Side-chain replacements in a minibinder against a nucleotidyl transferase domain

The site posed the problem of covering a largely nonpolar surface while accommodating the polar groups in and around it. Its helices presented prolines, leucines and aromatic rings, and a neighboring strand carried a glutamate. The target was a polymerase nucleotidyl transferase domain-containing protein from Bacteria candidate phyla, and the binder was a helical minibinder of 64 residues.

Target sequence: MRKINETEIKGKDLEPIFELKKRLKEEFPDVGIILYGSKVRGDDEEFSDIDLLILLDGEINSKLKEKVIGIAYDVELKYDVVFSIIVENREFWNSPLAETMPLHWNIDKEGVLL

Starting binder sequence: QSEEELLAKIFKKVYELLIKKGLTDLESAIDILREVVKEYTDDEDIPNKAIELFAKYFERYFKV

Structure prediction before any mutation:
């Protein structure tokens, strides 16, 4: 995976992405945040979603997902962007089973660790 | 080999076949999964475990 400064991400998307990273790290210090999809590839349309994988330790229940989505929603409103968020357990994401999935293949190829 | 490694091999084969055949629905995926499991194990407990686990993640991670 690459660092964000090694990508062709449009400048208008950088500020909301870094703001989201800041807020998520404040709530979840060990959070993993991976950007993928059209924004990383540079083939995005003007209003394409910003695709993010959020990795956290422990059980990924509905309350945890709602908290992550709520933080993201505040950033969406502030910057007029749309995030598409998957929240997943870090240990599962690093497992052999997760590696079999096409989304995992795509993120391995193009993902940007924030 | 561990059960997780066995299931990973099975799931990888299933996803490869789904992509090759252009199939995207869970029912087709489960039909393929039942046949693929037979190629990898005779353990009668594995098919149901595989179906349950596969279905849990299918819709989230196959819609790319």
């Amino acid at each position: 995976m690459r660092k964000i400064n090694e990508t062709e991400i449009k400048g208008k998307d950088l500020e909301p992405i870094f703001e989201l990273k800041k807020r998520l790290k404040e709530e979840f210090p060990d959070v993993g945040i991976i950007l993928y999809g059209s924004k990383v590839r540079g083939d995005d349309e003007e209003f394409s979603d910003i695709d993010l994988l959020i990795l956290l330790d422990g059980e990924i229940n509905s309350k945890l997902k709602e908290k992550v989505i709520g933080i993201a929603y505040d950033v969406e409103l502030k910057y007029d962007v749309v995030f598409s968020i998957i929240v997943e357990n870090r240990e599962f994401w690093n497992s052999p089973l997760a590696e079999t999935m096409p989304l995992h293949w795509n993120i391995d190829k193009e993902g940007v660790l924030l | 080999q561990s059960e997780e490694e066995l299931l990973a091999k099975i799931f990888k084969k299933v996803y490869e076949l789904l992509i090759k055949k252009g199939l995207t629905d869970l029912e087709s995926a489960i039909d393929i999964l039942r046949e693929v499991v037979k190629e990898y194990t005779d353990d009668e407990d594995i098919p149901n475990k595989a179906i349950e686990l596969f279905a849990k993640y299918f819709e989230r991670y196959f819609k790319v």

All complexes were modeled, so the structures and binding outcomes described here are predictions rather than measurements. Each step was built on the running best, initially the starting design, and compared with it.

Step 1 made the replacement V14A in binder helix 1, where the valine had no consistent contact with the target. Predicted affinity was about the same, and the replacement was not kept. The variant could not be placed reliably on the target, so the structural effect of the smaller side chain remained uncertain.

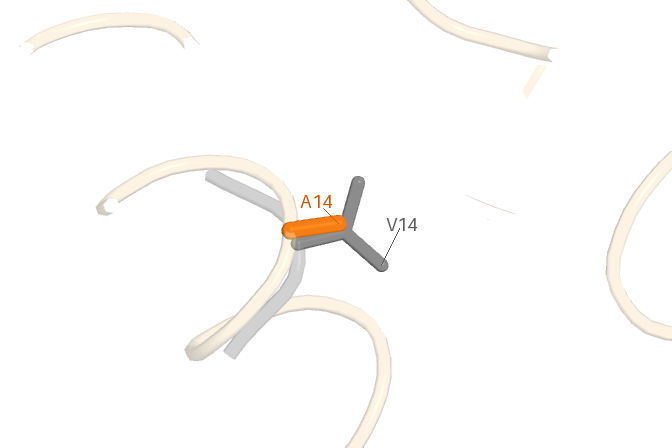
V14A is shown with the old side chain gray and the new one orange, while target residues, blue in these close-ups, are too distant to be drawn. Only one of the repeated predictions is pictured each time, with dashes for its possible hydrogen bonds; only those that persist from model to model count as bonds in the text.

Step 2 tried F62Y in binder helix 3, at a ring that rested on target P102. Binding was predicted to stay much as it was, and the starting design remained the running best. The tyrosine still lay against P102, suggesting that either ring could cover the proline. Elsewhere, binder Y57 reached target M101, while some helix 1 contacts with target L97 and T100 lapsed.

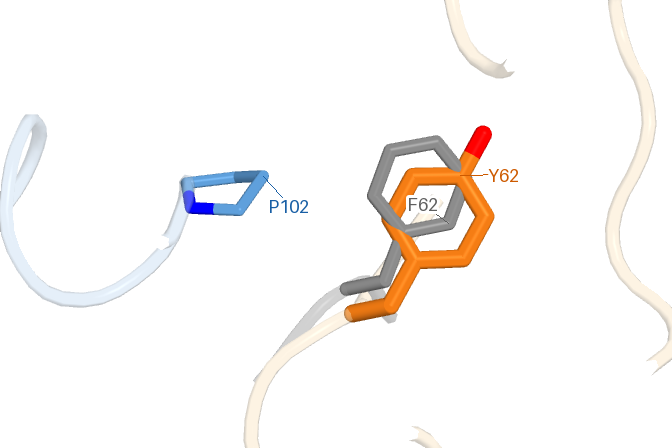
F62Y is shown beside target P102.

Step 3 combined L7R and Y15F. Binder L7 only grazed target L97, whereas Y15 lay across target T100, M101, P102 and W105. The pair was predicted to weaken binding and was dropped. No dependable pose emerged. A charged arginine near a nonpolar patch was a plausible cause, although this step did not separate it from the loss of the hydroxyl.

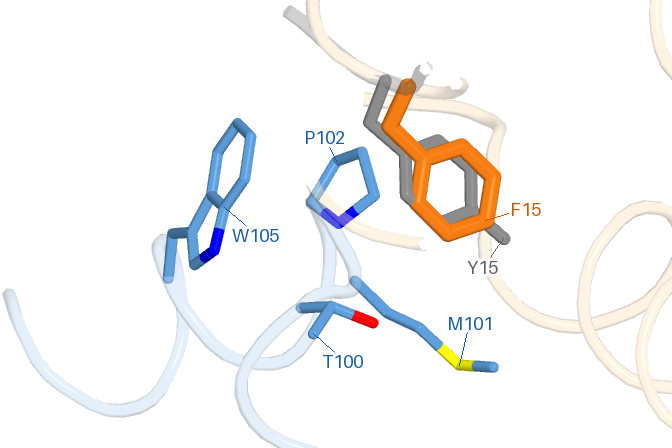
Y15F is shown with target T100, M101, P102 and W105.

Step 4 introduced Q1M and R60K. Binder Q1 had no regular partner on the target, while R60 formed a salt bridge with target E88 and sat near the like charge of target K65. Predicted affinity hardly moved, and neither replacement was retained. The methionine stayed out of the interface. The lysine added a hydrogen bond to the backbone of target V87 but kept both charged neighbors, which probably left attraction and repulsion in a similar balance.

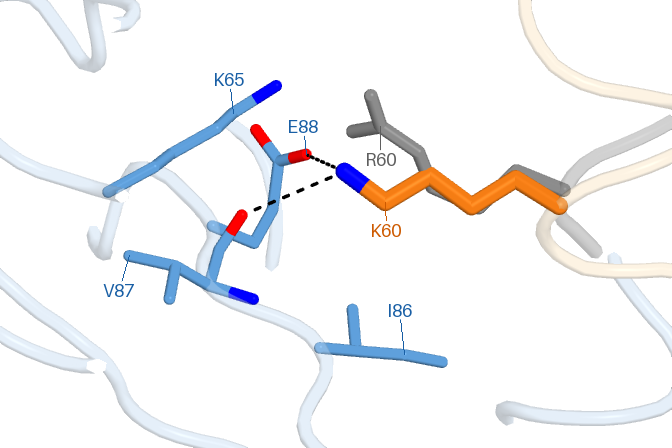
R60K is shown with target K65, I86, V87 and E88.

Step 5 paired A8V with K63Q. Binder A8 touched target P96 from helix 1, and K63, in the tail, made no lasting target contact. The replacements were predicted to stabilize the complex, and both entered the running best.

The valine reached target P96, L97 and T100, while the glutamine just brushed target L103. Binder Y57 and R60 gained contacts with target M101 and I86, respectively, and binder E4 left target P96 and L97. Valine's extra methyl groups may have filled nonpolar space that alanine left open, but its contribution could not be separated from the glutamine's.

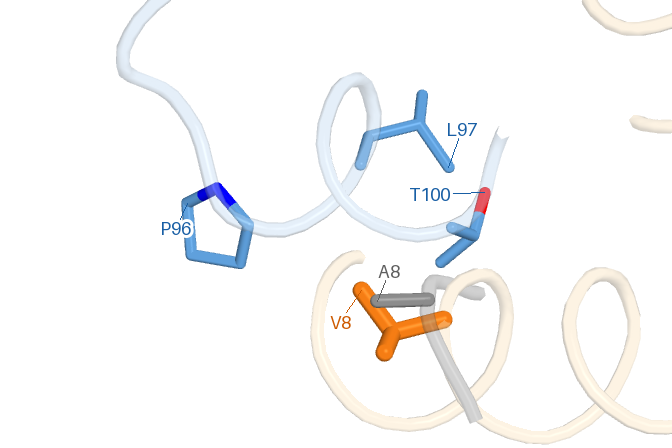
A8V is shown against target P96, L97 and T100.

Step 6 made K12R, at a helix 1 lysine that leaned on target T100. The predicted stability of the complex was essentially unchanged, so the lysine stayed. Arginine made only a glancing contact with T100, and its broader charged group apparently found no useful new partner.

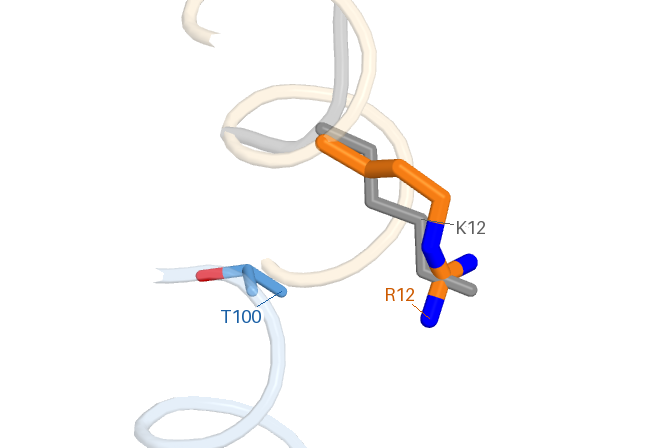
K12R is shown next to target T100.

Step 7 applied K12R and R60K together. Binder K12 touched target T100, and R60 now lay on target I86 as well as pairing with E88 near K65. Binding was predicted to be about as strong as before, leaving the running best in place. R12 again skimmed T100. K60 traded the I86 contact for a hydrogen bond to the target V87 backbone, and binder Y61 settled against target E88. The charge pairings persisted, which may explain the small difference.

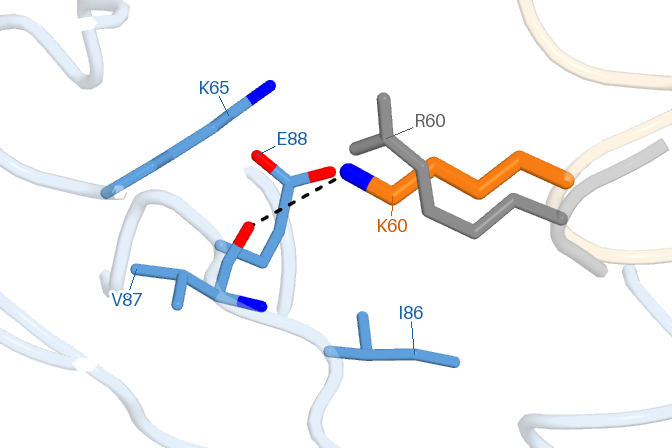
R60K is shown among target K65, I86, V87 and E88.

Step 8 tested V8H and R60E. Binder V8 sat against target P96, L97 and T100, and R60 contacted target I86 and E88. Predicted affinity decreased sharply, and the pair was discarded. With no trustworthy pose, the reasons could only be inferred. Glutamate would bring a negative charge toward target E88, and histidine would put a larger, more polar ring where valine had fitted. Either could have been costly.

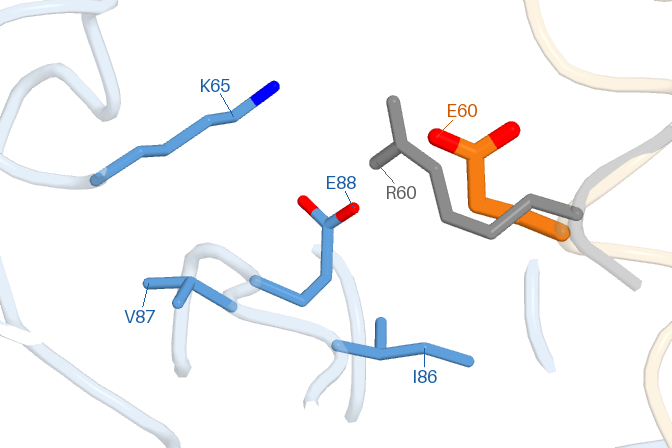
R60E is shown with target K65, I86, V87 and E88, with the variant laid onto the earlier design's pose.

Step 9 combined I19V and F62Y. Binder I19, in helix 1, touched target W105, and F62 covered target P102. Together they were predicted to strengthen binding greatly, and both were carried forward.

Each new side chain kept its predecessor's partner. Binder F11 gained target M101, and binder Y15 lost target T100. These modest shifts did not explain so large a gain. F62Y alone had made little difference in the starting design, so the benefit may have come from the shorter valine, from the combination, or from the background established in step 5.

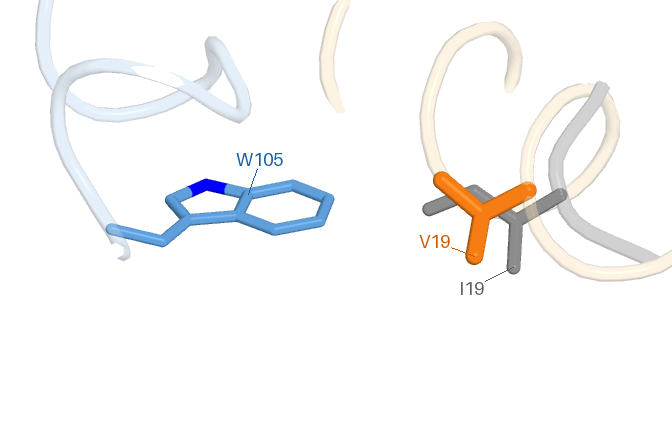
I19V is shown beside target W105.

Step 10 introduced F11Y and L53F. Binder F11 lay on target L97, T100 and M101, and L53 met the same L97 from helix 3. The pair was predicted to destabilize the complex severely and was set aside. F53 spread over target F92, L97 and M101, but Y11 lost M101. Binder V19 also parted from target W105, and the salt bridge from binder R60 to target E88 broke. Added bulk or a poorly accommodated hydroxyl may have disturbed the fit across the interface.

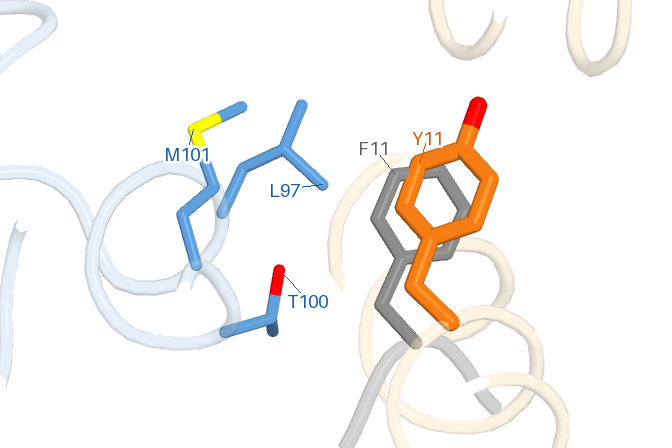
F11Y is shown with target L97, T100 and M101.

Step 11 made V8A and Y61R. Binder V8 covered target P96, L97 and T100. Y61 nestled among target F92, W93, M101 and L103, with a hydrogen bond to E88 and a backbone-to-backbone hydrogen bond with L103. A large decrease in predicted affinity followed, and the running best stood. The variant had no well-defined placement. Arginine probably suited the nonpolar surroundings poorly, and alanine would have surrendered valine's reach, but their shares of the loss were unknown.

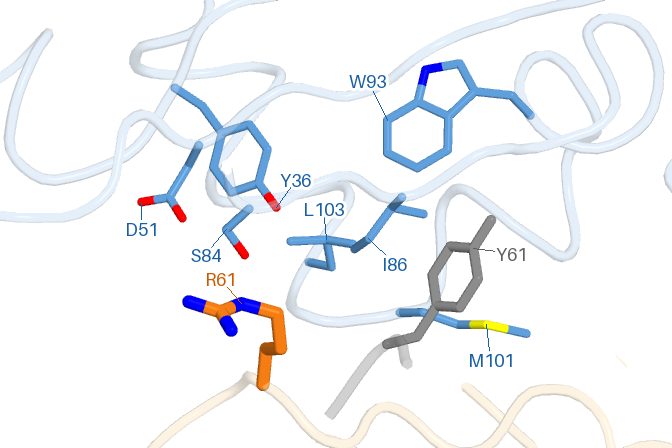
Y61R is shown with target residues including I86, W93, M101 and L103, with the variant laid onto the earlier design's pose.

Step 12 paired L7I with F11R. Binder L7 made marginal contact with target L97, while F11 pressed against target L97, T100 and M101. Binding was predicted to weaken greatly, and neither replacement was kept. No reliable arrangement of the complex was found. Putting a charge against leucine and methionine seemed a likelier cause than exchanging one aliphatic side chain for another at the edge.

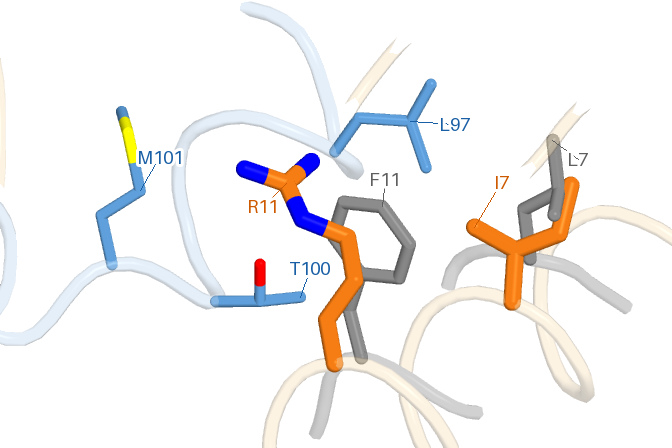
F11R and L7I are shown with target L97, T100 and M101.

Step 13 tried F11I and Y61F. Binder F11 spanned target L97, T100 and M101, and Y61 hydrogen-bonded to target E88 from its nonpolar niche. The complex was predicted to be strongly destabilized, so the pair was dropped. I11 reached only L97. F61 kept the nonpolar contacts and the backbone bond to target L103 but, lacking a hydroxyl, merely rested against E88. Either loss could have mattered, and new contacts from binder Y15 to target T100 and binder Y57 to target L97 evidently did not compensate.

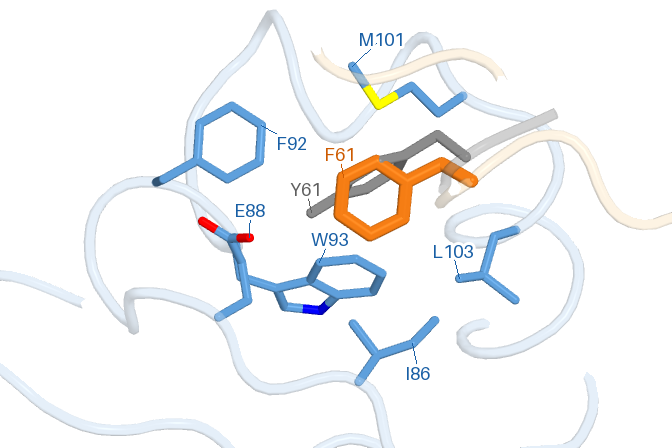
Y61F is shown with target I86, E88, F92, W93, M101 and L103.

Step 14 made R60K alone. In the running best, the arginine formed its salt bridge with target E88 and lay close to target K65. Predicted affinity increased, and the variant became the running best.

This time the lysine lay against target I86, with neither the salt bridge nor the close approach to K65. Nonpolar contact and relief from repulsion may have outweighed the lost ion pair. In steps 4 and 7 lysine had kept both charged neighbors and brought no gain, so its value appeared to depend on the rest of the binder.

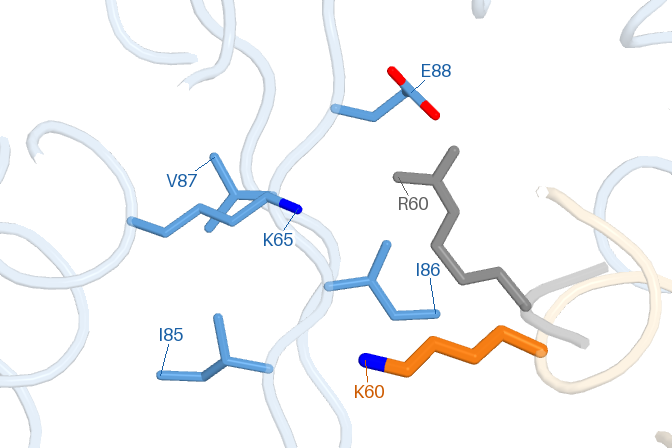
R60K is shown with target K65, I85, I86, V87 and E88.

Step 15 combined V14A and Y15F. Binder V14 had no persistent target contact, and Y15 now touched target P102 and W105. The pair was predicted to weaken binding and was not adopted. A14 remained off the interface, F15 added target M101 to the tyrosine's partners, and binder V8 lost target T100. The contacts offered no clear cause, though alanine might have given helix 1 less internal support in this background, a cost not seen in step 1.

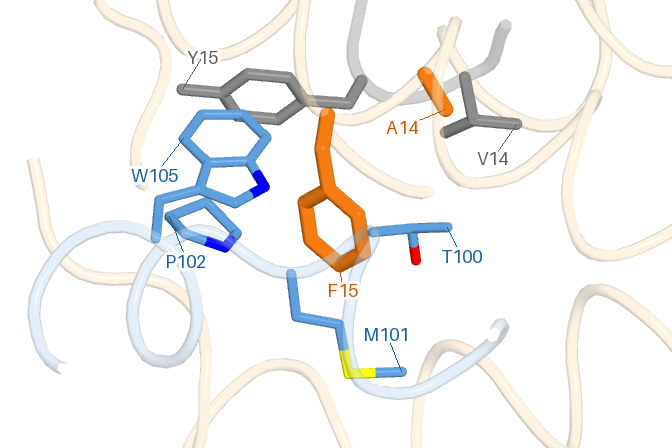
Y15F and V14A are shown with target T100, M101, P102 and W105.

Step 16 tested S2T with Y15F. Binder S2 did not regularly meet the target, while Y15 rested on target P102 and W105. Predicted affinity held level, and the running best was unchanged. T2 found no partner, and F15 again covered target M101, P102 and W105. The hydroxyl at binder position 15 therefore looked dispensable, which pointed to V14A, alone or in combination, as the source of the previous loss.

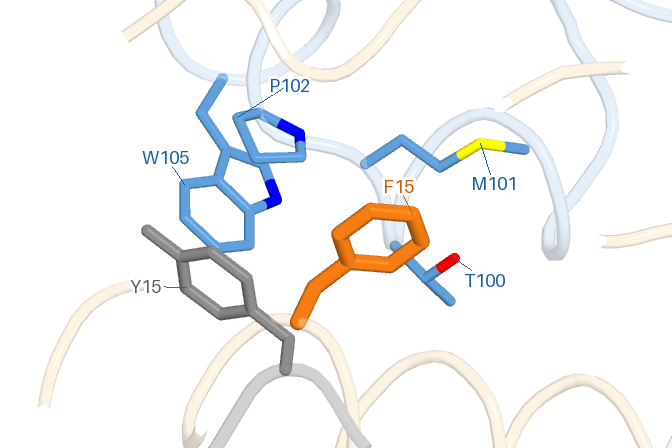
Y15F is shown against target T100, M101, P102 and W105.

Step 17 introduced L18A and K60P. Binder L18 had no stable contact with the target, and K60 lay on target I86. The replacements were predicted to destabilize the complex markedly and were discarded. The binder's position was left uncertain. Proline lacks a backbone amide hydrogen and could have distorted helix 3 just before Y61, while trimming L18 could have loosened the binder's own core.

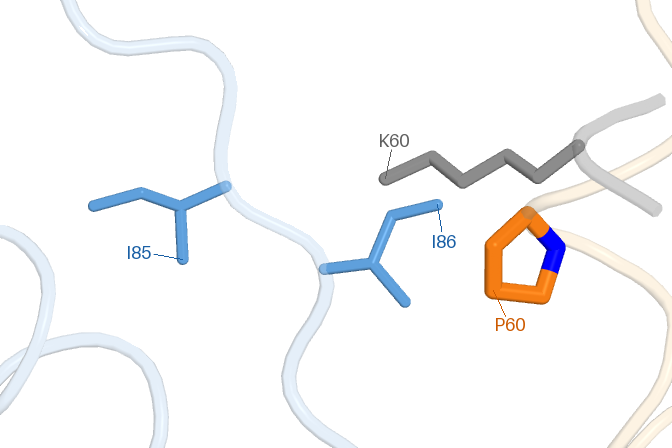
K60P is shown beside target I85 and I86.

Step 18 paired L7I with Y15F. Binder L7 lightly touched target L97, and Y15 met target P102 and W105. No appreciable change in binding was predicted, and neither replacement was taken up. I7 still grazed L97, F15 added target M101, and binder V8 lost target T100. The apparent tolerance of isoleucine supported F11R as the main liability in step 12.

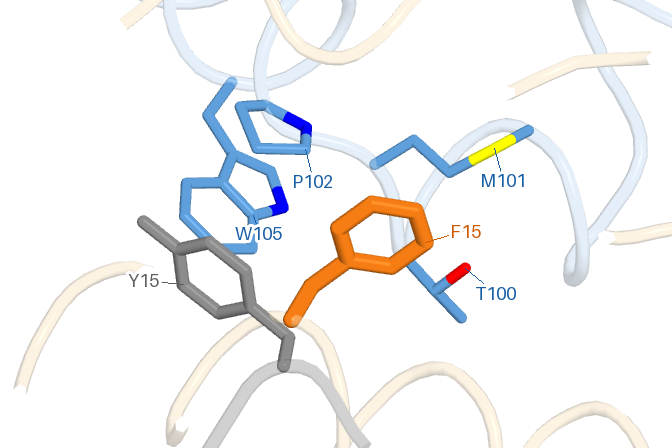
Y15F is shown alongside target T100, M101, P102 and W105.

Step 19 made V64A at the binder's C terminus, where the valine lay against target P102 and L103. Predicted affinity decreased steeply, so the valine stayed. Alanine held no consistent target contact. Binder V8 lost target T100, binder F11 and Y57 lost target M101, and binder K60 came close to target K65, although binder Y15 and Y61 gained target T100 and I86, respectively. The terminal valine probably anchored the tail and helped seat the whole binder.

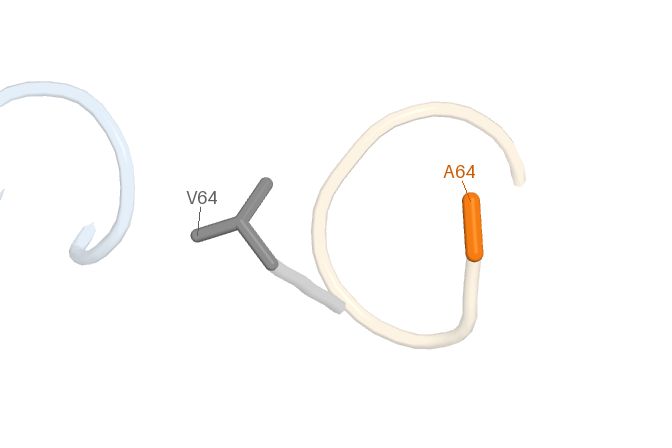
V64A is shown with the old binder laid onto the new pose and no target residue near enough to be drawn.

The best design overall was the one from step 14, carrying A8V, I19V, R60K, F62Y and K63Q. Its predicted binding was far stronger than that of the starting design, and its interface was modeled with confidence.

Final binder sequence: QSEEELLVKIFKKVYELLVKKGLTDLESAIDILREVVKEYTDDEDIPNKAIELFAKYFEKYYQV

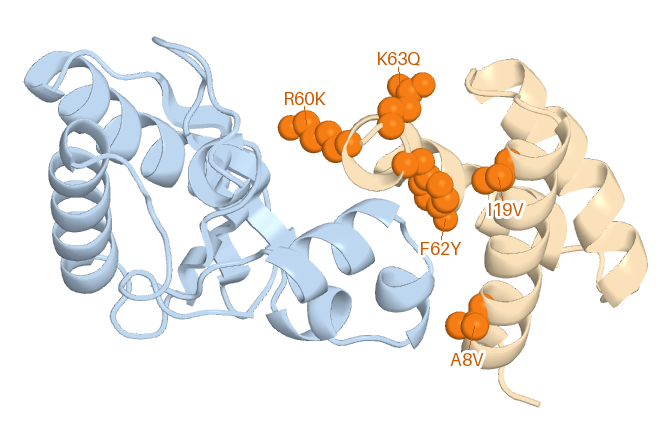
The whole final complex is shown with the target pale blue, the binder pale orange and the side chains that differ from the start as orange spheres.

The predictions favored a binder that covered the target's nonpolar stretch from F92 to W105 with aromatic rings and compact branched side chains. At binder position 61 they favored tyrosine, which could contact target W93, M101 and L103 while hydrogen-bonding to E88, and at position 11 phenylalanine, against target L97 and M101. Both preferences rested on paired replacements. The clearest single-residue evidence was for valine at position 64, over target P102 and L103.

Around these, the predictions favored valine at binder position 8, against target P96, L97 and T100, which arrived together with Q63. They also favored V19 together with Y62, whose ring lay on target M101 and P102. Position 15 accepted tyrosine or phenylalanine against target P102 and W105, and position 60 did best in the later background with a lysine along target I86. They argued against shortening V64 and, less directly, against arginine at positions 7, 11 or 61, extra bulk at 8 or 53, glutamate or proline at 60, and alanine at 14 or 18.